# Nanobody substitutions against an ABM domain-containing protein

The target was an ABM domain-containing protein from Alphaproteobacteria.

Target sequence: MSRKPVVRMAELEIDPDTLETYRALLTEEIEASLALEDGVLSLSAVSIRDNPNRIRILEVYADQEAYEAHLRTPHFLKYKNQTAHMVTSLTLIEVDPIAMRAKP

Starting nanobody (VHH), numbered sequentially rather than by antibody convention: QLQLVESGGGLVQAGGSLRLSCTASGRADSMGWFRQGPGKEREFVALINWDDGSTYYADSVKGRFTISRDNAKNTLYLQMNSLKSEDTAVYYCAAWAYDEAAKRYYWYWGKGTRVTVSS

A model of the two together, with the target as the first chain:
């Protein structure tokens, strides 16, 4: 009935030897997710200045059902499978939004 | 601590086949095979997602290698057919799993099994 957003922070460590390939695949996945899935509200990925193999992604989904559907999409599975060996560690943190706004 | 034990390596002639096995002490989200040839960096070979069985292969082994699993035995396999000299390497079983103490996902590695392909 009512939707409760799912908000997560992903913290990734990337093998430096594959960093450029990883960034291309991540960009492709983010663009496909926003273009094809109404339930993916926002995906923002950054690297830490001076530590480019350290990636942080803030993910916002409309609800739990939207998040679970996202995990089954071909574009996400392509990203996950092709980058699996490039990611050396992953932390997933569920967060509560304080304020999330963007200009149109 | 998740532990991985590989077996099945050996000497085989080019064009031949070998099957590698890896027994895991616990559950992982994904498992796979990597290899390291003489004087080379370790490279990805194949991956299987444990929940749905979906697979992914490096281009160099597509059509020749098949990754599979036996859930009851908690065992991962790599069927290697049409072997070439460039397949000579130490093959490592790897598991992507959550580490409770570190509160993050890591790759866990076996000690490797040697495959030598002679011409």
């Amino acid at each position: 009935m009512s939707r409760k957003p799912v908000v997560r922070m992903a913290e990734l460590e990337i093998d430096p030897d594959t960093l450029e390939t990883y960034r291309a695949l991540l960009t492709e996945e983010i663009e496909a997710s926003l273009a094809l899935e109404d339930g993916v509200l926002s995906l923002s990925a950054v690297s830490i200045r001076d530590n480019p193999n350290r990636i942080r992604i803030l993910e916002v989904y409309a609800d739990q059902e939207a998040y679970e559907a996202h995990l089954r999409t071909p574009h996400f599975l392509k990203y996950k499978n092709q980058t699996a060996h490039m990611v050396t560690s992953l932390t997933l943190i569920e967060v509560d939004p304080i304020a999330m706004r963007a200009k149109p | 601590q998740l532990q991985l034990v590989e077996s099945g390596g050996g000497l085989v002639q080019a064009g031949g086949s070998l099957r590698l096995s890896c027994t895991a002490s616990g559950r992982a989200d994904s498992m796979g095979w990597f290899r390291q040839g003489p004087g080379k960096e370790r490279e990805f070979v194949a991956l299987i997602n444990w929940d749905d069985g979906s697979t992914y292969y490096a281009d160099s082994v597509k059509g020749r290698f098949t990754i599979s699993r036996d859930n009851a035995k908690n065992t991962l396999y790599l069927q290697m057919n049409s072997l070439k000299s460039e397949d000579t390497a130490v093959y490592y079983c790897a598991a992507w799993a959550y580490d409770e103490a570190a509160k993050r996902y890591y790759w866990y590695w076996g000690k490797g099994t040697r495959v030598t392909v002679s011409s």

Every structure, gain, loss and unchanged result described here was computed, not measured.

## W107R

The predicted affinity of W107R was a large improvement over the starting design. Tryptophan had hydrogen-bonded to the backbone of target V87. Arginine instead formed a salt bridge with target D15, hydrogen-bonded to the backbone of target H85, and lay against target T88 with a bond between their backbones. Its long, positively charged side chain appeared to suit a site offering both an acidic loop residue and an accessible backbone.

Binder L47 and W96 also settled against target H85, and W96 took over the bond to target V87, although binder N49, Y56 and W96 gave up other contacts. This variant became the parent sequence.

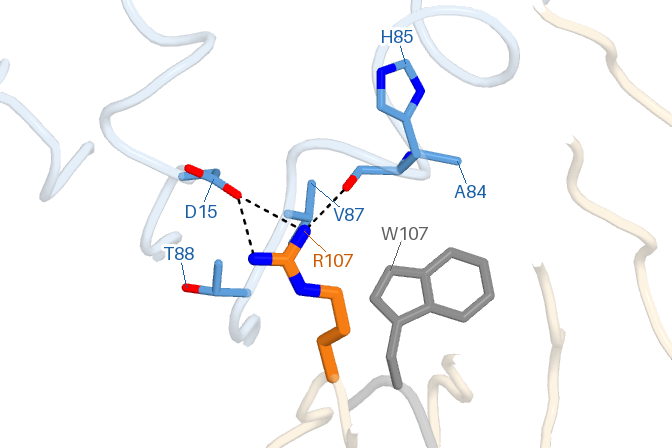
W107R, with the old side chain in gray, the new one in orange, and target D15, A84, H85, V87 and T88 in blue. The close-ups each come from a single predicted structure, whose polar contacts are dashed; the text goes by what most predictions agree on, which may be fewer bonds.

## W96M

W96M rendered the binder far less potent in the predictions. Tryptophan had rested on target H85 and hydrogen-bonded to the backbone of target V87, whereas the methionine variant could not be placed reliably. Methionine has neither the broad ring nor its NH donor, which may explain the loss. The parent sequence was kept.

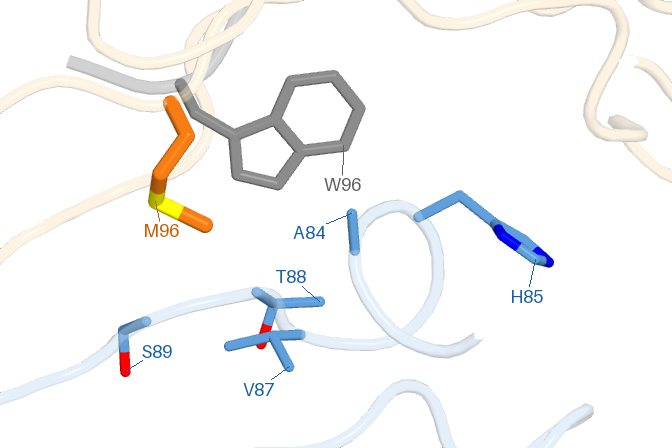
W96M, with target A84, H85, V87, T88 and S89.

## K103E/Y106L

Swapping in K103E/Y106L left the nanobody a stronger predicted binder. Leucine at 106 lay against the target's strand residue S89, as tyrosine had. Binder K103 had made a backbone hydrogen bond to target T91, which glutamate only grazed. Binder R104 also lost its salt bridge with target E11, its hydrogen bond to target S89 and its packing against target T91. These losses did not explain the gain, and neither substitution could be credited alone. Both entered the parent sequence.

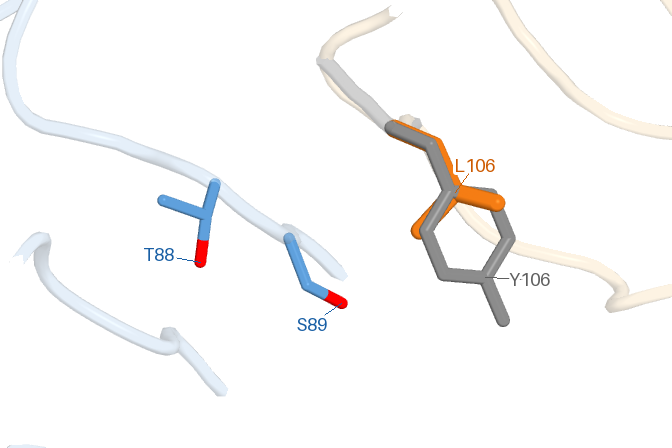
Y106L, with target T88 and S89.

## L47I/Y105L

The L47I/Y105L variant was predicted to bind more strongly. Isoleucine at 47 sat against the target's helical A84 and H85, as leucine had. Leucine at 105 preserved both the packing and the backbone pairing with target L90. Elsewhere, binder T55 gained a backbone hydrogen bond to target N81, and binder Y56 reached target H85, suggesting a closer fit along the helix. Both substitutions were carried forward.

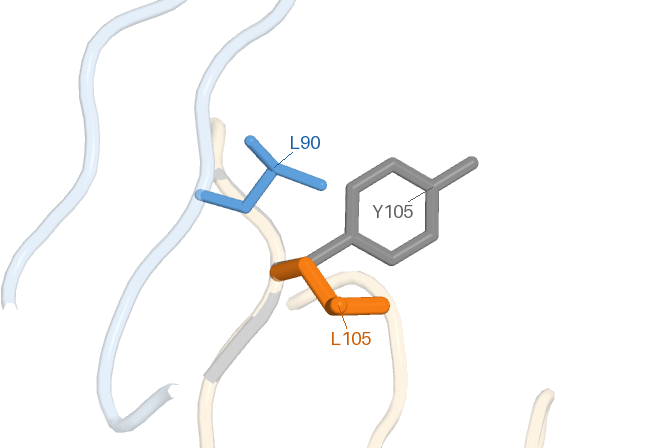
Y105L, with target L90.

## L105Y

The modelled affinity of L105Y showed no real departure from the parent sequence. Tyrosine made the same backbone bond and packing with target L90, and binder W96 gained a hydrogen bond to the backbone of target A84. This neutral reversion pointed to L47I as the source of the preceding gain. The parent sequence kept L105.

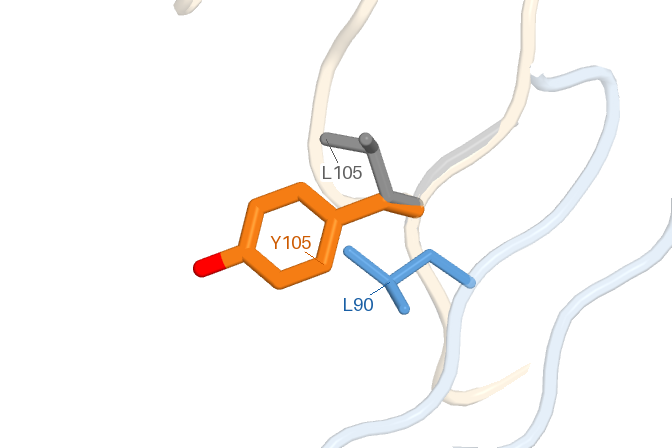
L105Y, with target L90.

## L105V

L105V rendered the binder neither more nor less potent in the predictions. The shorter valine stopped packing against target L90 but kept the hydrogen bond between their backbones. Position 105 therefore seemed to contribute mainly through its main chain. The substitution was not adopted.

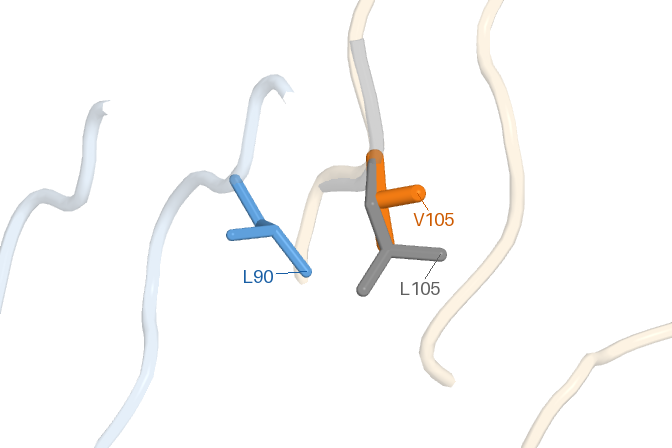
L105V, with target L90.

## Y56A

Swapping in Y56A left a weaker predicted binder. The tyrosine ring had spread across N81, Q82 and H85 on the target helix, while alanine only brushed N81. A methyl group was probably too small to cover that surface, and the parent sequence kept Y56.

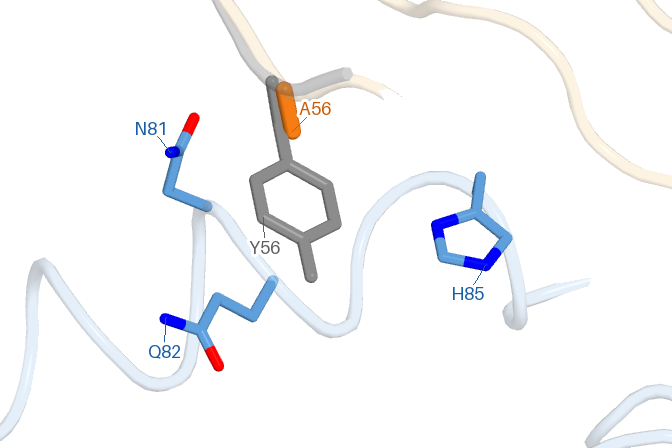
Y56A, with target N81, Q82 and H85.

## R104K/L105Y

The R104K/L105Y variant was expected to bind about as strongly as the parent sequence. Arginine at 104 only skimmed target S89, L90 and T91, and lysine did likewise with the same charge. Tyrosine at 105 preserved the contacts with target L90, and binder W96 again bonded to the backbone of target A84 without evident benefit. Neither substitution was kept.

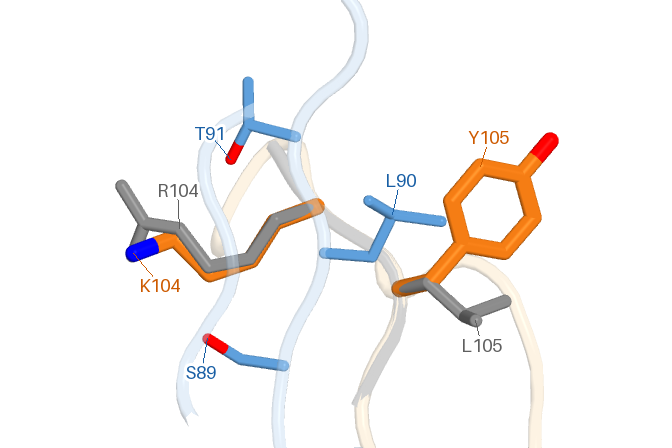
R104K/L105Y, with target S89, L90 and T91.

## I47L/R107W

The computed affinity of I47L/R107W was a steep decline from the parent sequence. Tryptophan at 107 exchanged arginine's contacts with target D15, H85 and T88 for a hydrogen bond to the backbone of target V87. Position 47 went from packing against target A84 and H85 to marginal contact with target N81 and A84.

Binder T55 lost its bond to target N81, and binder Y56 and W96 left target H85, with W96 now against target S89 and L90. The hold on the helix appeared to loosen, though this variant could not separate the two effects. The parent sequence stood.

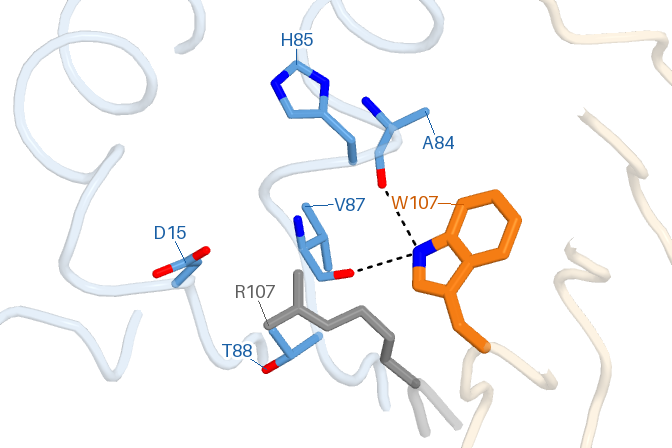
R107W, with target D15, A84, H85, V87 and T88.

## Y56S/E103S

Y56S/E103S rendered the binder less potent in the predictions. Serine at 56 gave up the ring's coverage of target N81, Q82 and H85, scarcely reaching N81, and binder T55 lost its bond to that residue. Position 103 stayed at the fringe of target T91. The resemblance to Y56A suggested that the missing ring was the main cause. Neither substitution was retained.

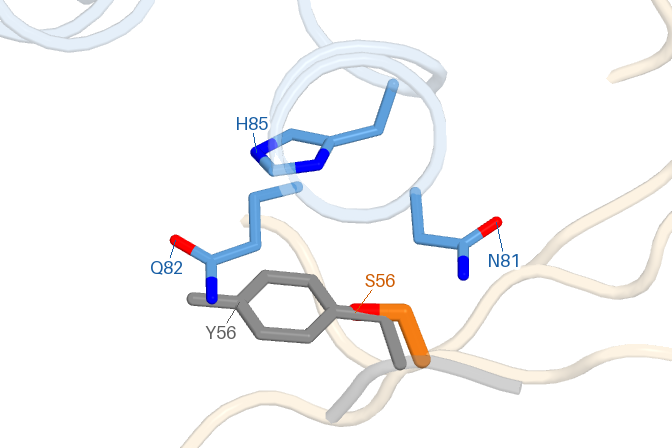
Y56S, with target N81, Q82 and H85.

## W96M/L105Y

Swapping in W96M/L105Y left the nanobody a weaker binder, as modelled. Methionine lay against target V87 and T88 but lacked tryptophan's contact with target H85 and its hydrogen bond to the V87 backbone. Binder N49 gained a hydrogen bond to target N81, while binder Y56 came away from it.

Tyrosine at 105 maintained the contacts with target L90 and had been neutral alone, so W96M was the likely cause. The parent sequence was unchanged.

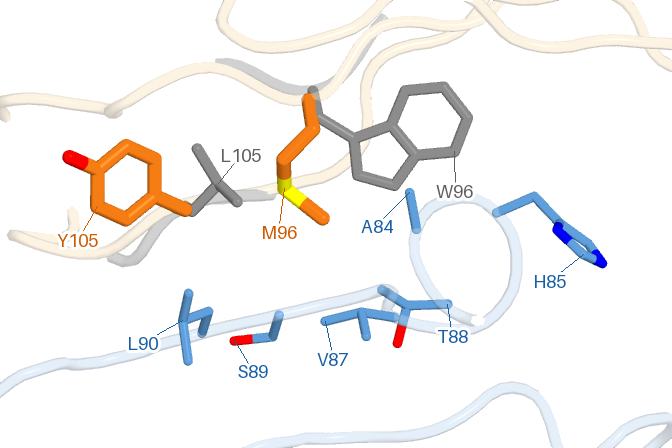
W96M/L105Y, with target A84, H85, V87, T88, S89 and L90.

## I47P

The I47P variant was predicted to bind far less strongly. Isoleucine had fitted against target A84 and H85, and no dependable binding arrangement emerged with proline. Proline restricts the backbone and removes its NH, so it may have distorted the nanobody strand that presents this position. It was not adopted.

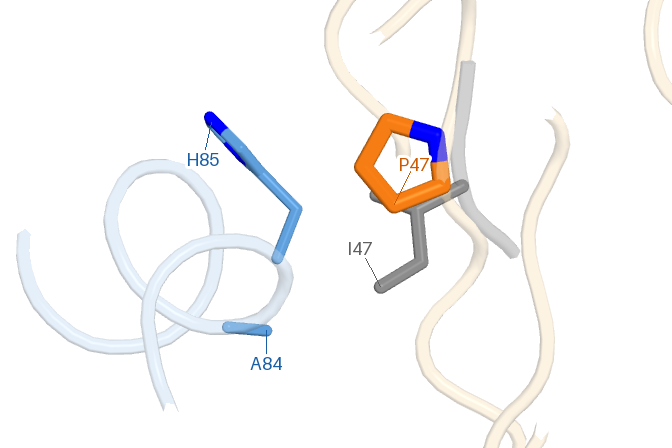
I47P laid onto the pose of the parent sequence, with target A84 and H85.

## D29E/L105Y

The predicted affinity of D29E/L105Y stayed about level with the parent sequence. Neither aspartate nor glutamate at 29 made a lasting contact with the target. Tyrosine at 105 again kept the interactions with target L90, accompanied by the bond from binder W96 to the backbone of target A84. Neither substitution was carried forward.

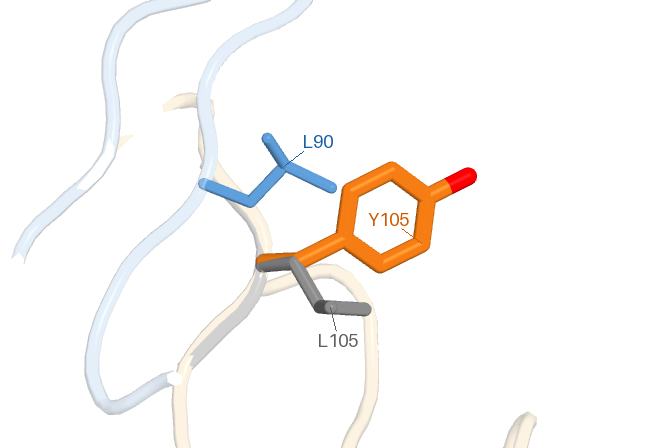
L105Y, with target L90.

## I47F/L106I

I47F/L106I rendered the binder far less potent in the predictions. Phenylalanine still met target A84 and H85, but binder T55 lost its backbone bond to target N81. Isoleucine at 106 lost leucine's packing against target S89 and only grazed target T88. The larger ring may have pushed the helix away, or the altered branching at 106 may have fitted the strand poorly, but neither effect was isolated. The parent sequence was kept.

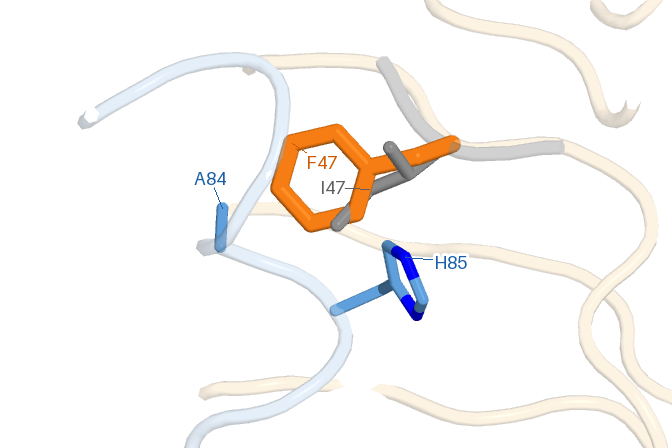
I47F, with target A84 and H85.

## I47L

Swapping in I47L left a weaker predicted binder. Leucine contacted target A84 and H85 just as isoleucine had, yet target N81 lost both its bond with binder T55 and its packing with binder Y56. Since the two side chains are isomers, shape was the likely difference: isoleucine's branch near the backbone may have seated the helix better against these neighbours. I47 stayed in the parent sequence.

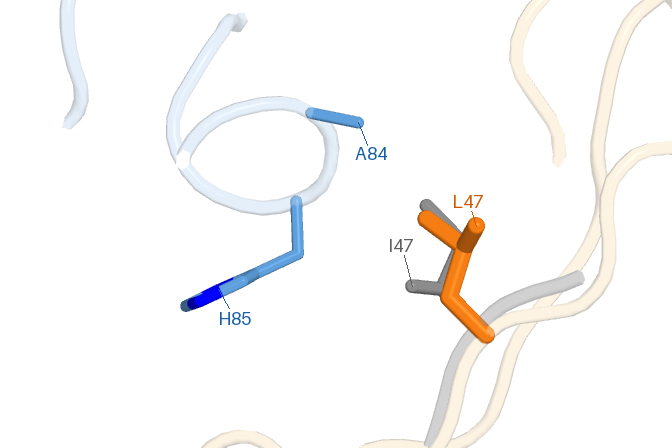
I47L, with target A84 and H85.

## R107W

The R107W variant was expected to bind far less strongly. Tryptophan leaned on target A84 and bonded to the backbone of target V87, but the salt bridge with target D15 and the contacts with target H85 and T88 disappeared. Binder I47 and T55 also lost their contacts with the helix.

New interactions arose between binder D29 and target K80, binder S54 and target N81, and binder W96 and target V87, but did not compensate. Arginine thus appeared to help position the wider interface, and it was retained.

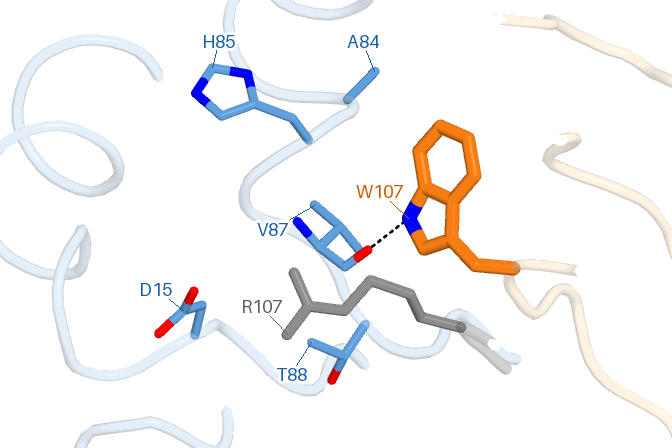
R107W, with target D15, A84, H85, V87 and T88.

## L106Y/R107W

The modelled affinity of L106Y/R107W fell far below that of the parent sequence. Tyrosine at 106 still lay against target S89, while tryptophan again replaced arginine's network with a bond to the backbone of target V87. Binder W96 gained packing along target V87, T88 and S89, but binder I47 and T55 disengaged from the helix. R107W alone had done similar damage and probably accounted for the result. Neither substitution was kept.

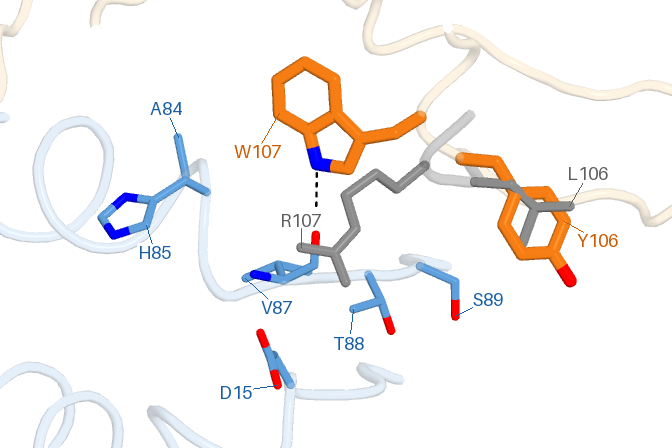
L106Y/R107W, with target D15, A84, H85, V87, T88 and S89.

## E103D/L105T

E103D/L105T left the binder's predicted potency essentially unchanged. Aspartate at 103, like glutamate, hardly reached target T91. Threonine at 105 behaved like valine, losing the packing against target L90 while preserving the backbone bond. Even a small polar side chain seemed acceptable there. The parent sequence stood.

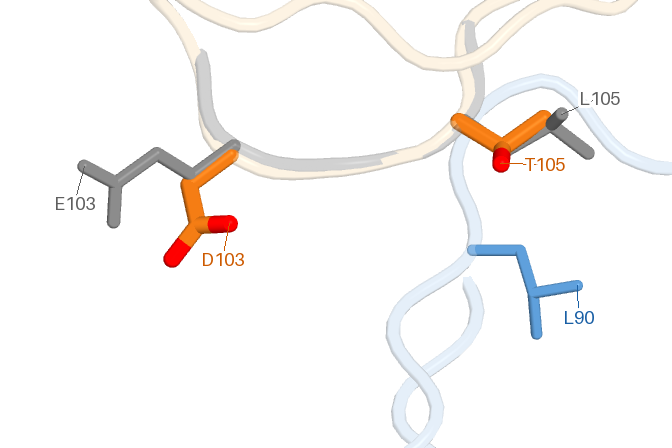
E103D/L105T, with target L90.

## R107T

Swapping in R107T left a far weaker predicted binder. Arginine had engaged target D15, H85 and T88, whereas the threonine variant gave no trustworthy placement from which to read contacts. Threonine is short and uncharged, so its result, like tryptophan's, suggested a need for arginine's reach and positive charge. It was not adopted.

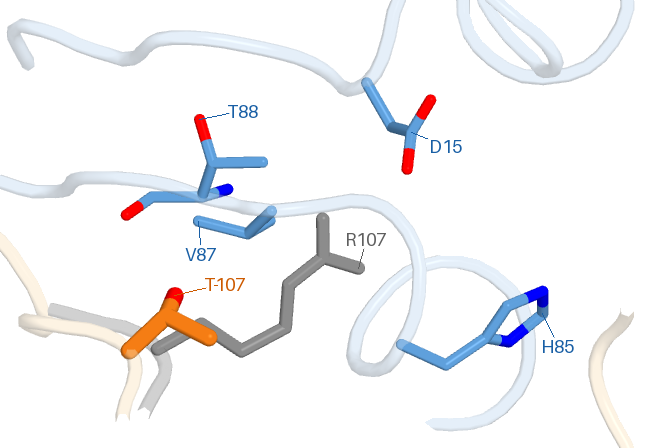
R107T laid onto the pose of the parent sequence, with target D15, H85, V87 and T88.

## L47I/K103E/Y105L/Y106L/W107R

The best design overall was the parent sequence established by L47I/Y105L, which also carried W107R and K103E/Y106L. It was predicted to bind far better than the starting nanobody, and its interface was modelled with confidence.

Final sequence: QLQLVESGGGLVQAGGSLRLSCTASGRADSMGWFRQGPGKEREFVAIINWDDGSTYYADSVKGRFTISRDNAKNTLYLQMNSLKSEDTAVYYCAAWAYDEAAERLLRYWGKGTRVTVSS

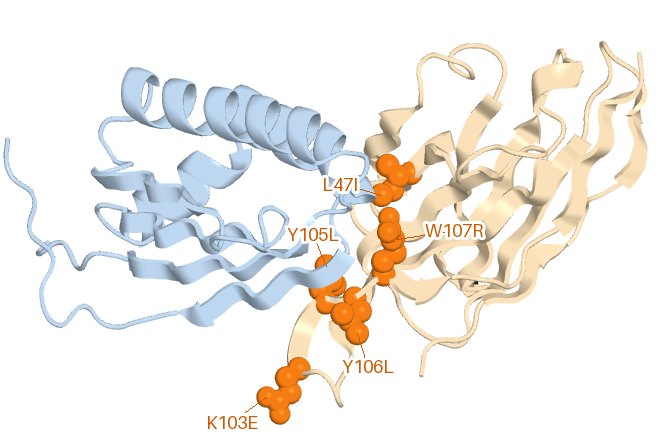
The whole final complex, with the target in pale blue, the binder in pale orange, and side chains that differ from the start as orange spheres.

The predictions favored a binder that engaged both the target helix around N81 to H85 and the target strand around T88 to L90. Arginine at binder position 107 gave the clearest benefit, linking target D15 to the backbones of target H85 and T88. Target H85 was also surrounded by binder F44, I47, Y56 and W96. The preferred side chains there were a branched, aliphatic isoleucine at 47, a broad tyrosine ring at 56, and a tryptophan at 96 able to bond to the backbone of target V87. Binder F44 was never varied, nor was binder E41, which remained near the like-charged target D17.

Along the strand, the predictions favored keeping leucine at binder position 106 against target S89, although its own contribution was never isolated. Binder position 105 paired with the backbone of target L90 whether it held leucine, tyrosine, valine or threonine, and binder positions 29, 103 and 104 tolerated conservative substitutions. The changes to avoid for predicted binding were tryptophan or threonine at 107, methionine at 96, small residues at 56, and proline, leucine or possibly phenylalanine at 47.